The starting design is a nanobody, a single antibody domain of 126 residues. Its target is an LXG domain-containing protein, of which the sequence shown may be one domain. Everything here, from the structures to the verdicts on binding, is computed; nothing was measured at the bench.

Target sequence: MQKYRDIMVQVIDLTSTMIEGTTHMQVLLKEGKFEQSIILFEDVMKAYAAVERSVAPVLVELEQEDVQGQLVKVRESLELVVSAFEKKEFAHSKELLQFGLIPALKKTEAQFTNAFSTYLVS
Starting nanobody: QVQLVESGGGLVQPGGSLRLSCAASGSILSRFLEGWYRQAPGKQRELVAHIGLRGITNYADSVKGRFTISRDNAKNTVYLQMNSLKPEDTAVYYCNEPPPPSELFRRALPLLQDSWGQGTQVTVSS

Computed backbone of the complex, before any changes:
Amino acid sequence: MQKYRDIMVQVIDLTSTMIEGTTHMQVLLKEGKFEQSIILFEDVMKAYAAVERSVAPVLVELEQEDVQGQLVKVRESLELVVSAFEKKEFAHSKELLQFGLIPALKKTEAQFTNAFSTYLVS
Amino acid sequence: QVQLVESGGGLVQPGGSLRLSCAASGSILSRFLEGWYRQAPGKQRELVAHIGLRGITNYADSVKGRFTISRDNAKNTVYLQMNSLKPEDTAVYYCNEPPPPSELFRRALPLLQDSWGQGTQVTVSS
């Protein structure tokens, strides 16, 4: 588990950054800056991919099936936002952020914190 | 966990054409965000072409007008059509999820270090 400690810290921090990024997307959408929001969303998706790949072996070794399932829910929420942007449904994308993706990310951050807490205390 | 499989490389004469394919599964990016990169012997890996969420494409100056990136969402496949090939195009070509470009997400870079596949060799004989 010591070898995963850096990954645990990094994925929690990156998930928090994704929450910050998606919150900024809400501001961009409210201001009508749709293309800037789409560009930021691409970065959020890249960050999610990094989290997903890096944390996978940790979740398997810790037998954290509930957290694995939560990551699927985040991916599904991301796919809904992608679909809304492709269709230029920006009002719908705001709803998907507020009621879907951002809550899913916050729950994921909490689950990472809970699952990793005993390994991060020195 | 993400499997990125490049194909379509080979040996071709200058002026020839090749079409590269990238198939992936298990990643949101394989459907919507793809980049093609290349690495020649002794050189750093460089971006060749990128296709974004809305289908907006970007190309390296050295390939503009000769290469075309495209996506088939039904097949979860991204293509790189390479025309008018030159000896300097000789490299191993990779499709991959590009690292986050923004300052906000720079911390993702260490986590992306091992996301590259085996690549596909393109050789243009002089």

Residues are numbered sequentially along each chain, not by an antibody scheme. The nanobody sits on a mostly helical face of the target. In CDR1, I28, L29 and L33 lean on target residues around M45, while R31 pairs with E79 but lies near the like-charged R75. In CDR2, L53 rests on E42, V82 and F85, and R54 forms a salt bridge with E35. CDR3 does the rest: F105 nestles among T17, M18, D43, V44 and A47, R107 pairs with D13, and L111 and L112 cover A50.

Each mutant below is built on the incumbent, the design with the best predicted binding so far.

## Polar swaps in CDR1 and CDR3

What is the net effect on binding when the incumbent is altered to give the L29N + L104S + R107K variant? In the incumbent, L29 packs against the target's M45, K46 and A49, L104 against T17, and R107 bonds with D13 and T17.

A net loss in predicted binding. The model finds no reliable pose, so there are no new contacts to read. Two greasy side chains have become polar where they met the target, which probably costs more than the conserved charge at 107 can save. The incumbent stays.

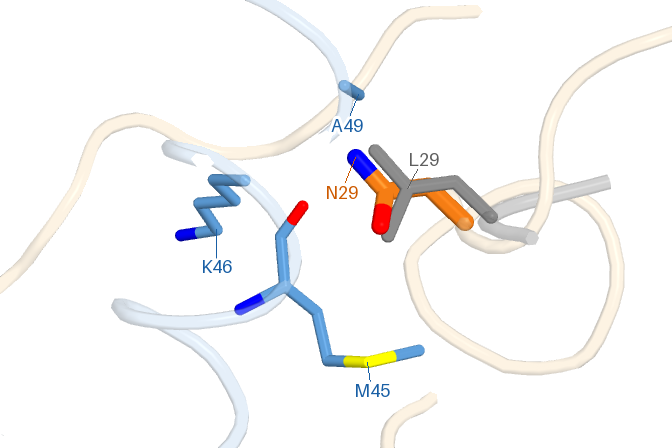
L29N, with the old side chain in gray, the new one in orange and target residues M45, K46 and A49 in blue. Here and below, any dashes link polar atoms that lie close in one sampled model; the text goes by what most predictions agree on, which may be fewer bonds.

## Positions 32, 100 and 107

Does F32S + P100D + R107A compromise recognition of the target? F32 in CDR1 packs on V82 and E86. In CDR3, P100 only grazes D43 and K46, while R107 holds its salt bridge with D13.

Yes, recognition is predicted to be compromised, and again no trustworthy pose emerges. A likely factor is lost contact: serine is too small and polar to replace phenylalanine against V82, and alanine can't pair with D13. The three mutations can't be separated, and the incumbent is unchanged.

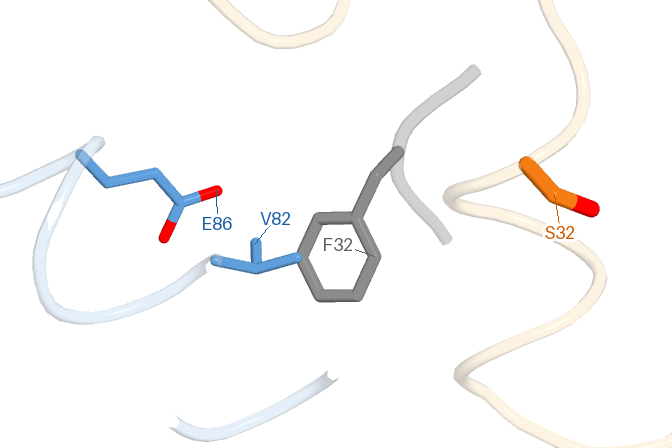
F32S, laid onto the earlier design's pose, with target residues V82 and E86.

## Reshaping two hydrophobic contacts

How does L33Y + F105I look for binding? L33 in CDR1 touches E42 and M45. F105 in CDR3 has the broader footprint, over T17, M18, D43, V44 and A47.

Poor; predicted binding deteriorates. The mutant has no dependable modelled pose, so which mutation matters more stays open. Both new residues can make hydrophobic contact, so size and shape, rather than polarity, may be the trouble. The incumbent carries on.

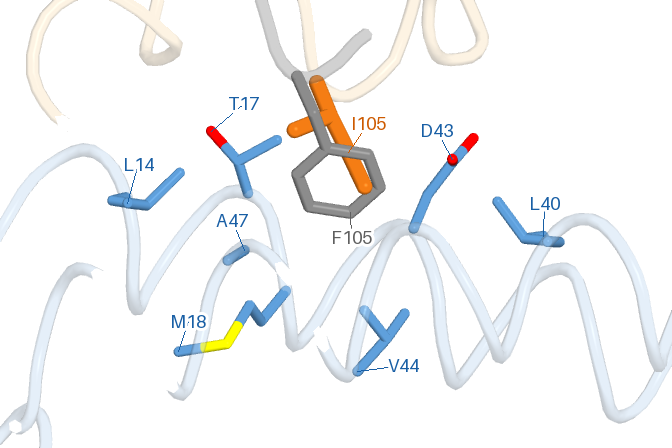
F105I, with target residues L14, T17, M18, L40, D43, V44 and A47.

## Proline at 31, methionine at 105

Is this binder improved by R31P + F105M? R31 forms a salt bridge with E79 while sitting close to R75, and F105 still fills its place around T17 and A47.

It appears not; binding is predicted to worsen. The model can't place this mutant with confidence either. Proline can't replace the charge pairing with E79, and methionine lacks the aromatic ring of phenylalanine; either could contribute. The incumbent remains.

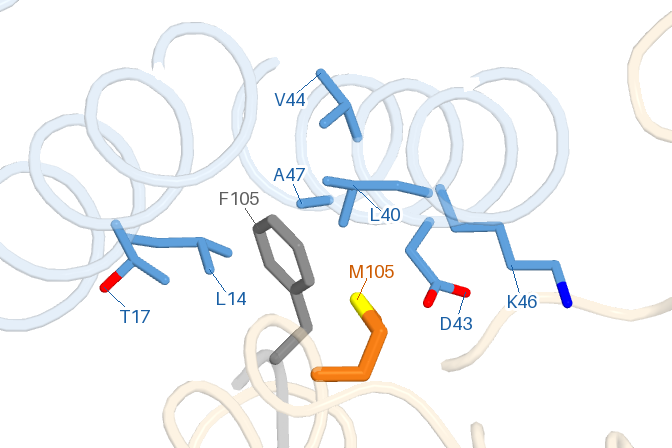
F105M, with target residues L14, T17, L40, D43, V44, K46 and A47.

## Four small changes

Is binding better after L53V + P100G + L112I + S115T, or not? L53 in CDR2 packs on E42, V82 and F85, and its backbone hydrogen-bonds to E42. In CDR3, L112 packs on A50, P100 skims D43 and K46, and S115 lightly touches R53.

Not. It's predicted to be worse, with no settled pose. These are mild substitutions, so the result hints at a close fit, perhaps at L53, where valine is shorter. Nothing here isolates that mutation, and the incumbent holds.

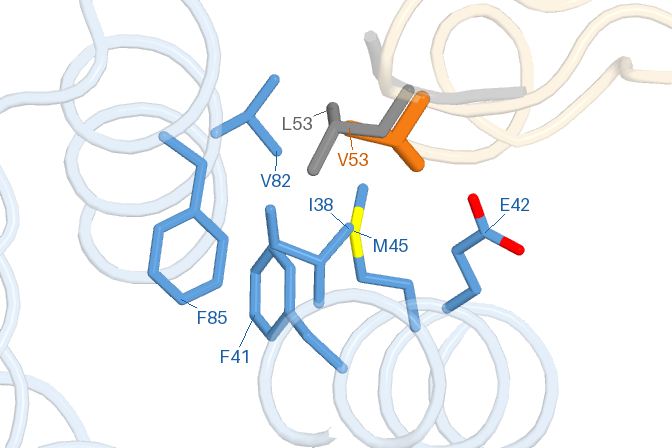
L53V, with target residues I38, F41, E42, M45, V82 and F85.

## Two aromatics in, one out

Rate L29Y + F105I + L111W: helps, hurts, or neutral? L29 packs on M45, K46 and A49, and F105 on the T17 to A47 patch. L111 packs on Q10, A50 and S54, with a backbone hydrogen bond to S54.

Hurts, by prediction. The model offers no firm pose. Tyrosine and tryptophan are much bulkier than the leucines they replace and may not fit, while isoleucine gives up the ring at 105. The incumbent is kept.

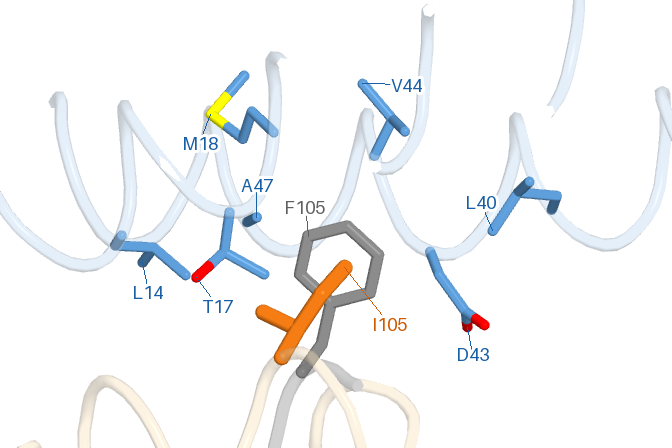
F105I, with target residues L14, T17, M18, L40, D43, V44 and A47.

## A new charge in CDR3

What happens to binding overall when the incumbent becomes the R31I + S102N + L104E variant? R31 pairs with E79 near R75, S102 hydrogen-bonds to D43, and L104 packs on T17.

A net loss in predicted binding, once more without a pose worth trusting. One plausible cause is L104E, which puts a negative charge where a hydrophobic side chain had been, with the target's D43 and E20 in the neighbourhood. The trio doesn't show how R31I behaves alone. The incumbent stands.

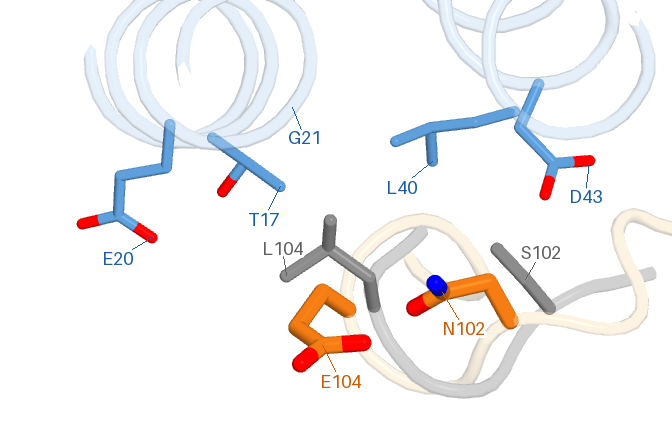
L104E and S102N, with target residues T17, E20, G21, L40 and D43.

## Polar residues at 32, 111 and 112

Does F32S + L111K + L112Q compromise recognition of the target? F32 packs on V82 and E86, L111 on Q10, A50 and S54, and L112 on A50.

Yes, the prediction is that recognition suffers, and the pose is again unresolved. All three mutations trade hydrophobic surface for polar or charged groups, a poor match for neighbours such as V82 and A50. Their shares of the loss can't be told apart. The incumbent is retained.

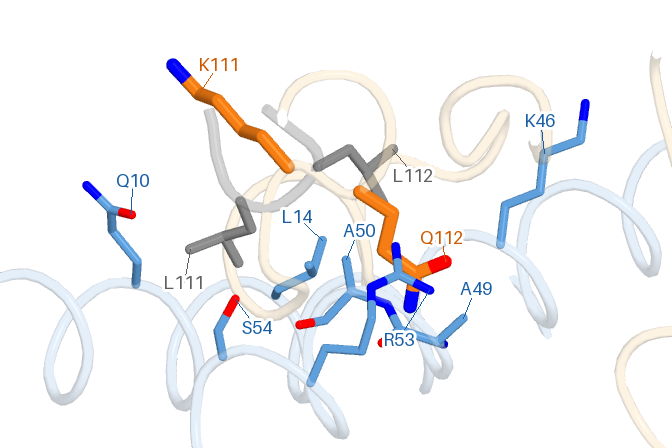
L111K and L112Q, laid onto the earlier design's pose, with target residues Q10, L14, K46, A49, A50, R53 and S54.

## Arginine 31 and proline 101

How does R31I + P101S look for binding? R31 has its mixed surroundings, a partner in E79 and a like charge in R75. P101 in CDR3 packs on D43 and K46.

Very promising: predicted binding improves by a large margin. I31 now packs on V82, and the backbone of S101 hydrogen-bonds to D43. Elsewhere, L53 reaches M45 and the backbone of R54 bonds to E86. Removing the positive charge near R75 may help, though R31I also appeared in a losing trio, so its partners matter. This mutant becomes the incumbent.

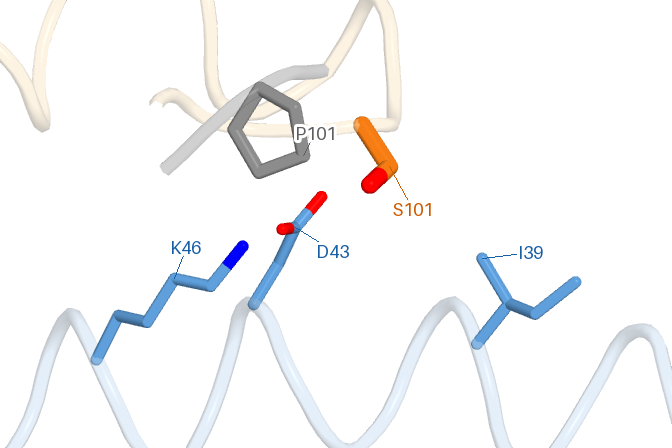
P101S, with target residues I39, D43 and K46.

## A lysine in CDR2, smaller residues in CDR3

Is this binder improved by G52K + L109V + L111S? G52 in CDR2 just brushes E42. In CDR3, L109 packs on L14, K46 and A47, and L111 on Q10.

It appears not; binding is predicted to worsen. K52 does pack on the oppositely charged E42, but V109 keeps only A47 and S111 loses steady contact. The smaller CDR3 side chains probably cover less of the target than the lysine gains. The incumbent stays put.

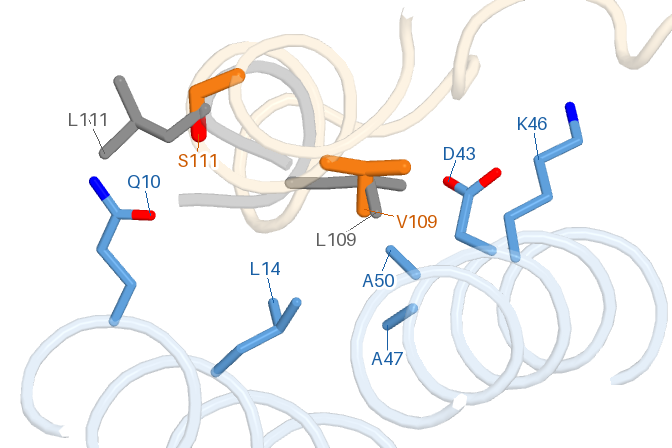
L109V and L111S, with target residues Q10, L14, D43, K46, A47 and A50.

## Neighbours in CDR2

Is binding better after L53D + R54K, or not? L53 packs on I38, F41, E42 and M45, with a backbone hydrogen bond to E42. R54 packs on F85, E86 and K88, and its backbone bonds to E86.

Not. It's predicted to be far worse. The pose shifts, and neither D53 nor K54 keeps a steady target contact. Aspartate is ill suited to this spot, being charged among hydrophobic residues and carrying the same sign as E42. With both mutations made together, the blame can't be divided. The incumbent is untouched.

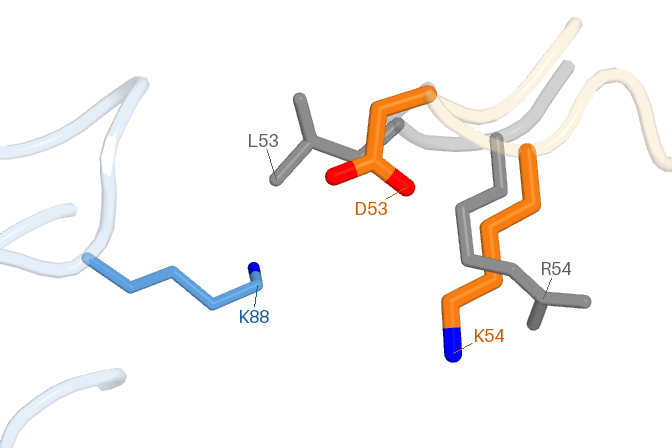
L53D and R54K, with the old binder laid onto the new pose and target residue K88.

## Trading charge for grease

Rate L33V + E34I + R54M + A108L: helps, hurts, or neutral? L33 packs on E42 and M45, and E34 touches nothing steadily. R54 packs on F85, E86 and K88, the last a like charge, and A108 packs on L14.

Helps, by prediction. V33 adds K46 to its contacts, M54 packs on I38 and F85, and L108 reaches D13 as well as L14, although R107 loses its salt bridge with D13. Exchanging arginine for an uncharged side chain near K88 is one likely benefit, but the four mutations arrive together. This mutant is the new incumbent.

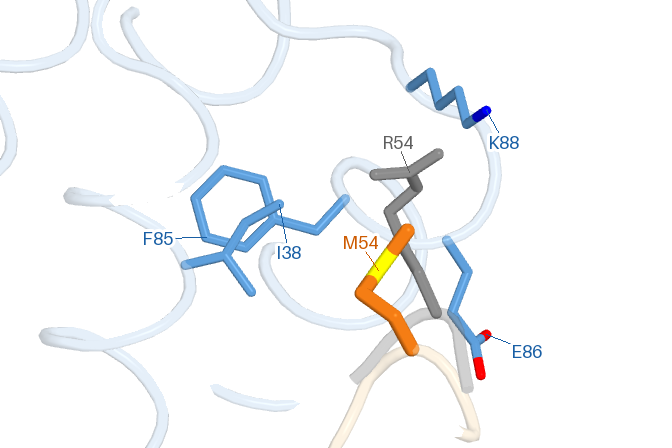
R54M, with target residues I38, F85, E86 and K88.

## Positions 26, 108 and 115

What does binding gain or lose overall when the incumbent is altered to give the G26Y + L108M + S115D variant? G26 and S115 have no steady target contact, while L108 packs on D13 and L14.

A net loss in predicted binding. M108 keeps both contacts, and Y26 and D115 make none. Around them, E97 swaps its salt bridge with R53 for one with K46, and V33 loses K46. These contacts don't clearly explain the drop. The incumbent continues.

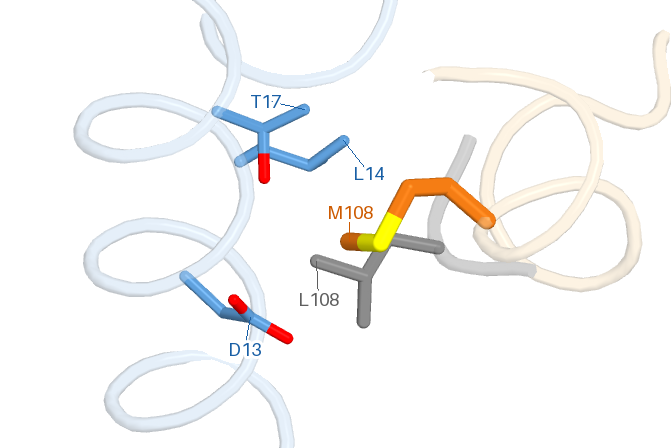
L108M, with target residues D13, L14 and T17.

## A hydroxyl, a charge and a proline

Does F32Y + I56R + Q113P compromise recognition of the target? F32 packs on V82, I56 in CDR2 has no steady contact, and Q113 in CDR3 grazes K46.

No, recognition is predicted to improve. Y32 packs on A49 and hydrogen-bonds to E52, R56 forms salt bridges with E35 and E42, and the backbone of P113 hydrogen-bonds to R53. A positive side chain facing two acids is a sensible source of the gain, though not an isolated one. This mutant takes over as incumbent.

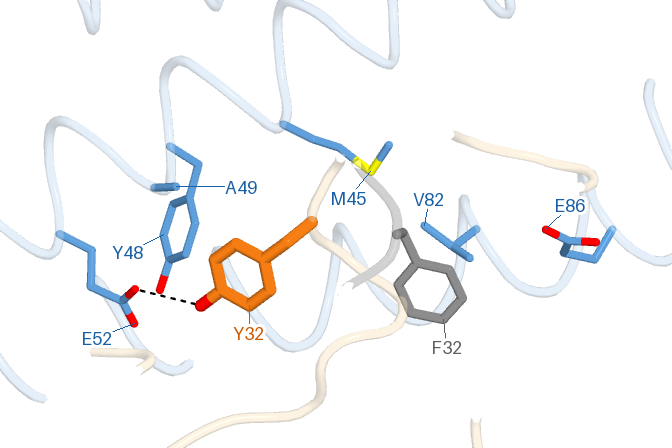
F32Y, with target residues M45, Y48, A49, E52, V82 and E86.

## Positions 33, 56 and 98

How does V33N + R56Y + P98R look for binding? V33 packs on E42 and K46, R56 pairs with E35 and E42, and P98 packs on K46.

Poor; predicted binding deteriorates. Y56 has no steady contact, N33 keeps only E42, and R98 holds K46 through a backbone hydrogen bond. The clearest loss is at 56, where uncharged tyrosine can't replace arginine's salt bridges. The incumbent survives.

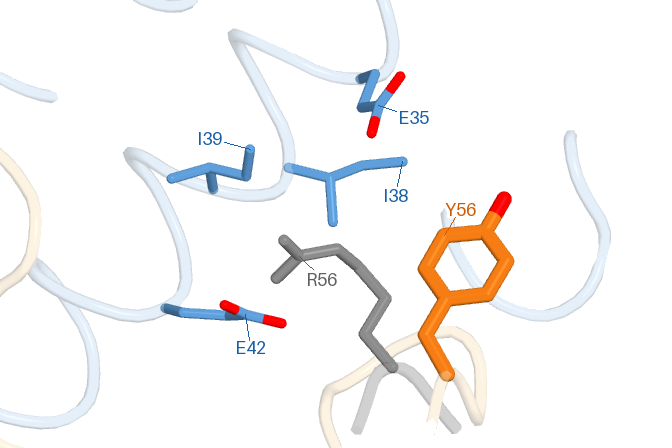
R56Y, with target residues E35, I38, I39 and E42.

## Positions 28, 109 and 110

Is this binder improved by I28N + L109V + P110S? I28 barely meets E79, L109 packs on K46 and A47, and P110 has no steady contact.

It appears so, by prediction. V109 now packs on L14, A47 and A50, while N28 and S110 change little locally. I31 also gains Y48 and L78. Valine may simply fit better here, but L109V was also part of a losing trio, so the contacts explain this only partly. This mutant becomes the incumbent.

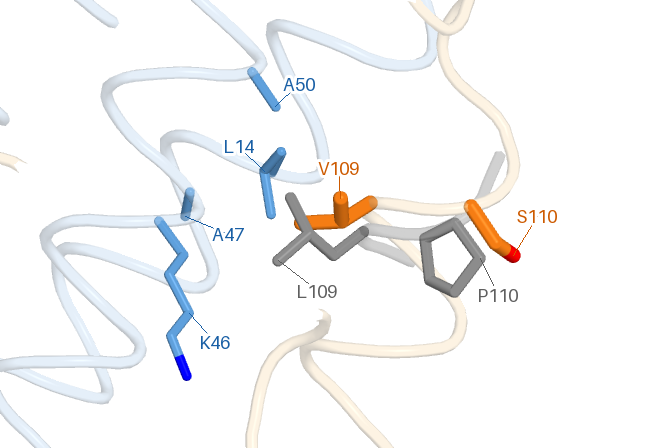
L109V and P110S, with target residues L14, K46, A47 and A50.

## Positions 31, 53 and 97

Is binding better after I31L + L53G + E97Y, or not? I31 packs on Y48, R75, L78, E79 and V82. L53 covers I38, F41, E42, V82 and F85, and E97 pairs with R53 while packing on A49.

Not; the prediction is much worse. L31 loses only Y48, and Y97 still packs on A49 and R53 but without the salt bridge. G53 merely skims V82 and E86. Glycine has no side chain to fill the space leucine occupied, a probable major cost. The incumbent remains.

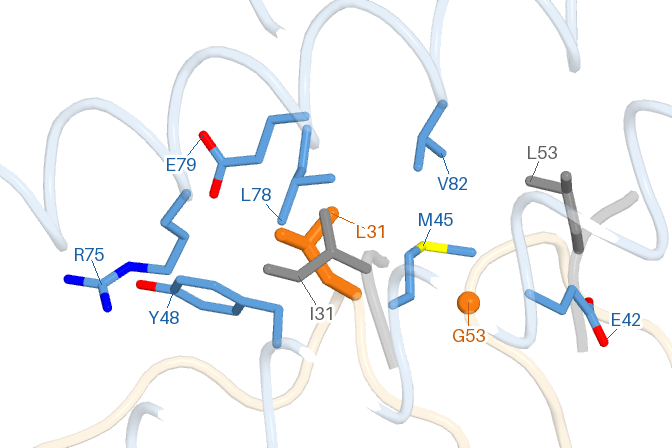
I31L and L53G, with target residues E42, M45, Y48, R75, L78, E79 and V82.

## Positions 30, 102 and 108

Rate S30T + S102H + L108R: helps, hurts, or neutral? S30 grazes M45 and V82, S102 hydrogen-bonds to D43, and L108 packs on L14 and T17.

Neutral, by prediction. H102 keeps its bonds to D43 and adds I39 and L40, and R108 packs on D13 and L14 while hydrogen-bonding to T17. Against that, F105 loses L14, V109 loses A47 and S115 loses R53, so gains and losses may cancel. The incumbent keeps its place.

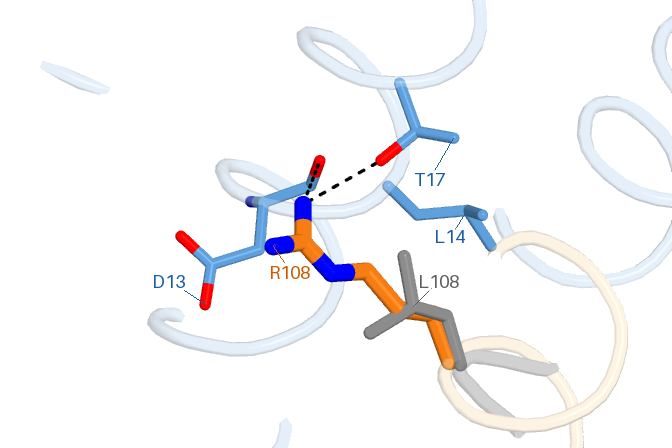
L108R, with target residues D13, L14 and T17.

## The best design

The overall best is the I28N + L109V + P110S mutant, which also carries every earlier mutation that was kept. Its binding is predicted to be far better than the starting design's, with a confidently modelled interface.

Final nanobody: QVQLVESGGGLVQPGGSLRLSCAASGSNLSIYVIGWYRQAPGKQRELVAHIGLMGRTNYADSVKGRFTISRDNAKNTVYLQMNSLKPEDTAVYYCNEPPPSSELFRRLVSLLPDSWGQGTQVTVSS

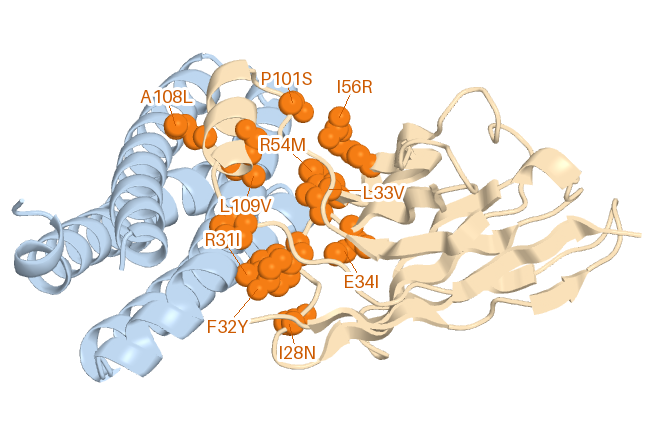
The whole final complex, with the target in pale blue, the binder in pale orange and the side chains that differ from the start as orange spheres.

## What this target wants from a binder

The predictions favor a hydrophobic core with charges placed only where they have partners. In CDR2, keep leucine at 53, against I38, F41, V82 and F85: valine, aspartate and glycine all appear in losing mutants. Methionine at 54 suits the space near F85 and K88, and arginine at 56 answers E35 and E42.

In CDR1, isoleucine at 31 packs well along Y48, L78 and V82, though its success depended on its companions. Tyrosine at 32 can bond with E52, whereas serine there lost twice. A small hydrophobic residue at 33 looks better than tyrosine or asparagine.

In CDR3, keep phenylalanine at 105, since isoleucine and methionine appear only in losing mutants. Leucine is the safer choice at 104, 111 and 112, and valine works at 109 in the right company. Serines at 101 and 102 both hold D43, and E97 pairs with R53. Position 108 is more forgiving: leucine serves well, and arginine came in a neutral mutant.

Avoid polar or acidic side chains in the hydrophobic contacts, and positive ones beside R75 or K88. Most mutations were tested in groups, so these are leanings rather than rules.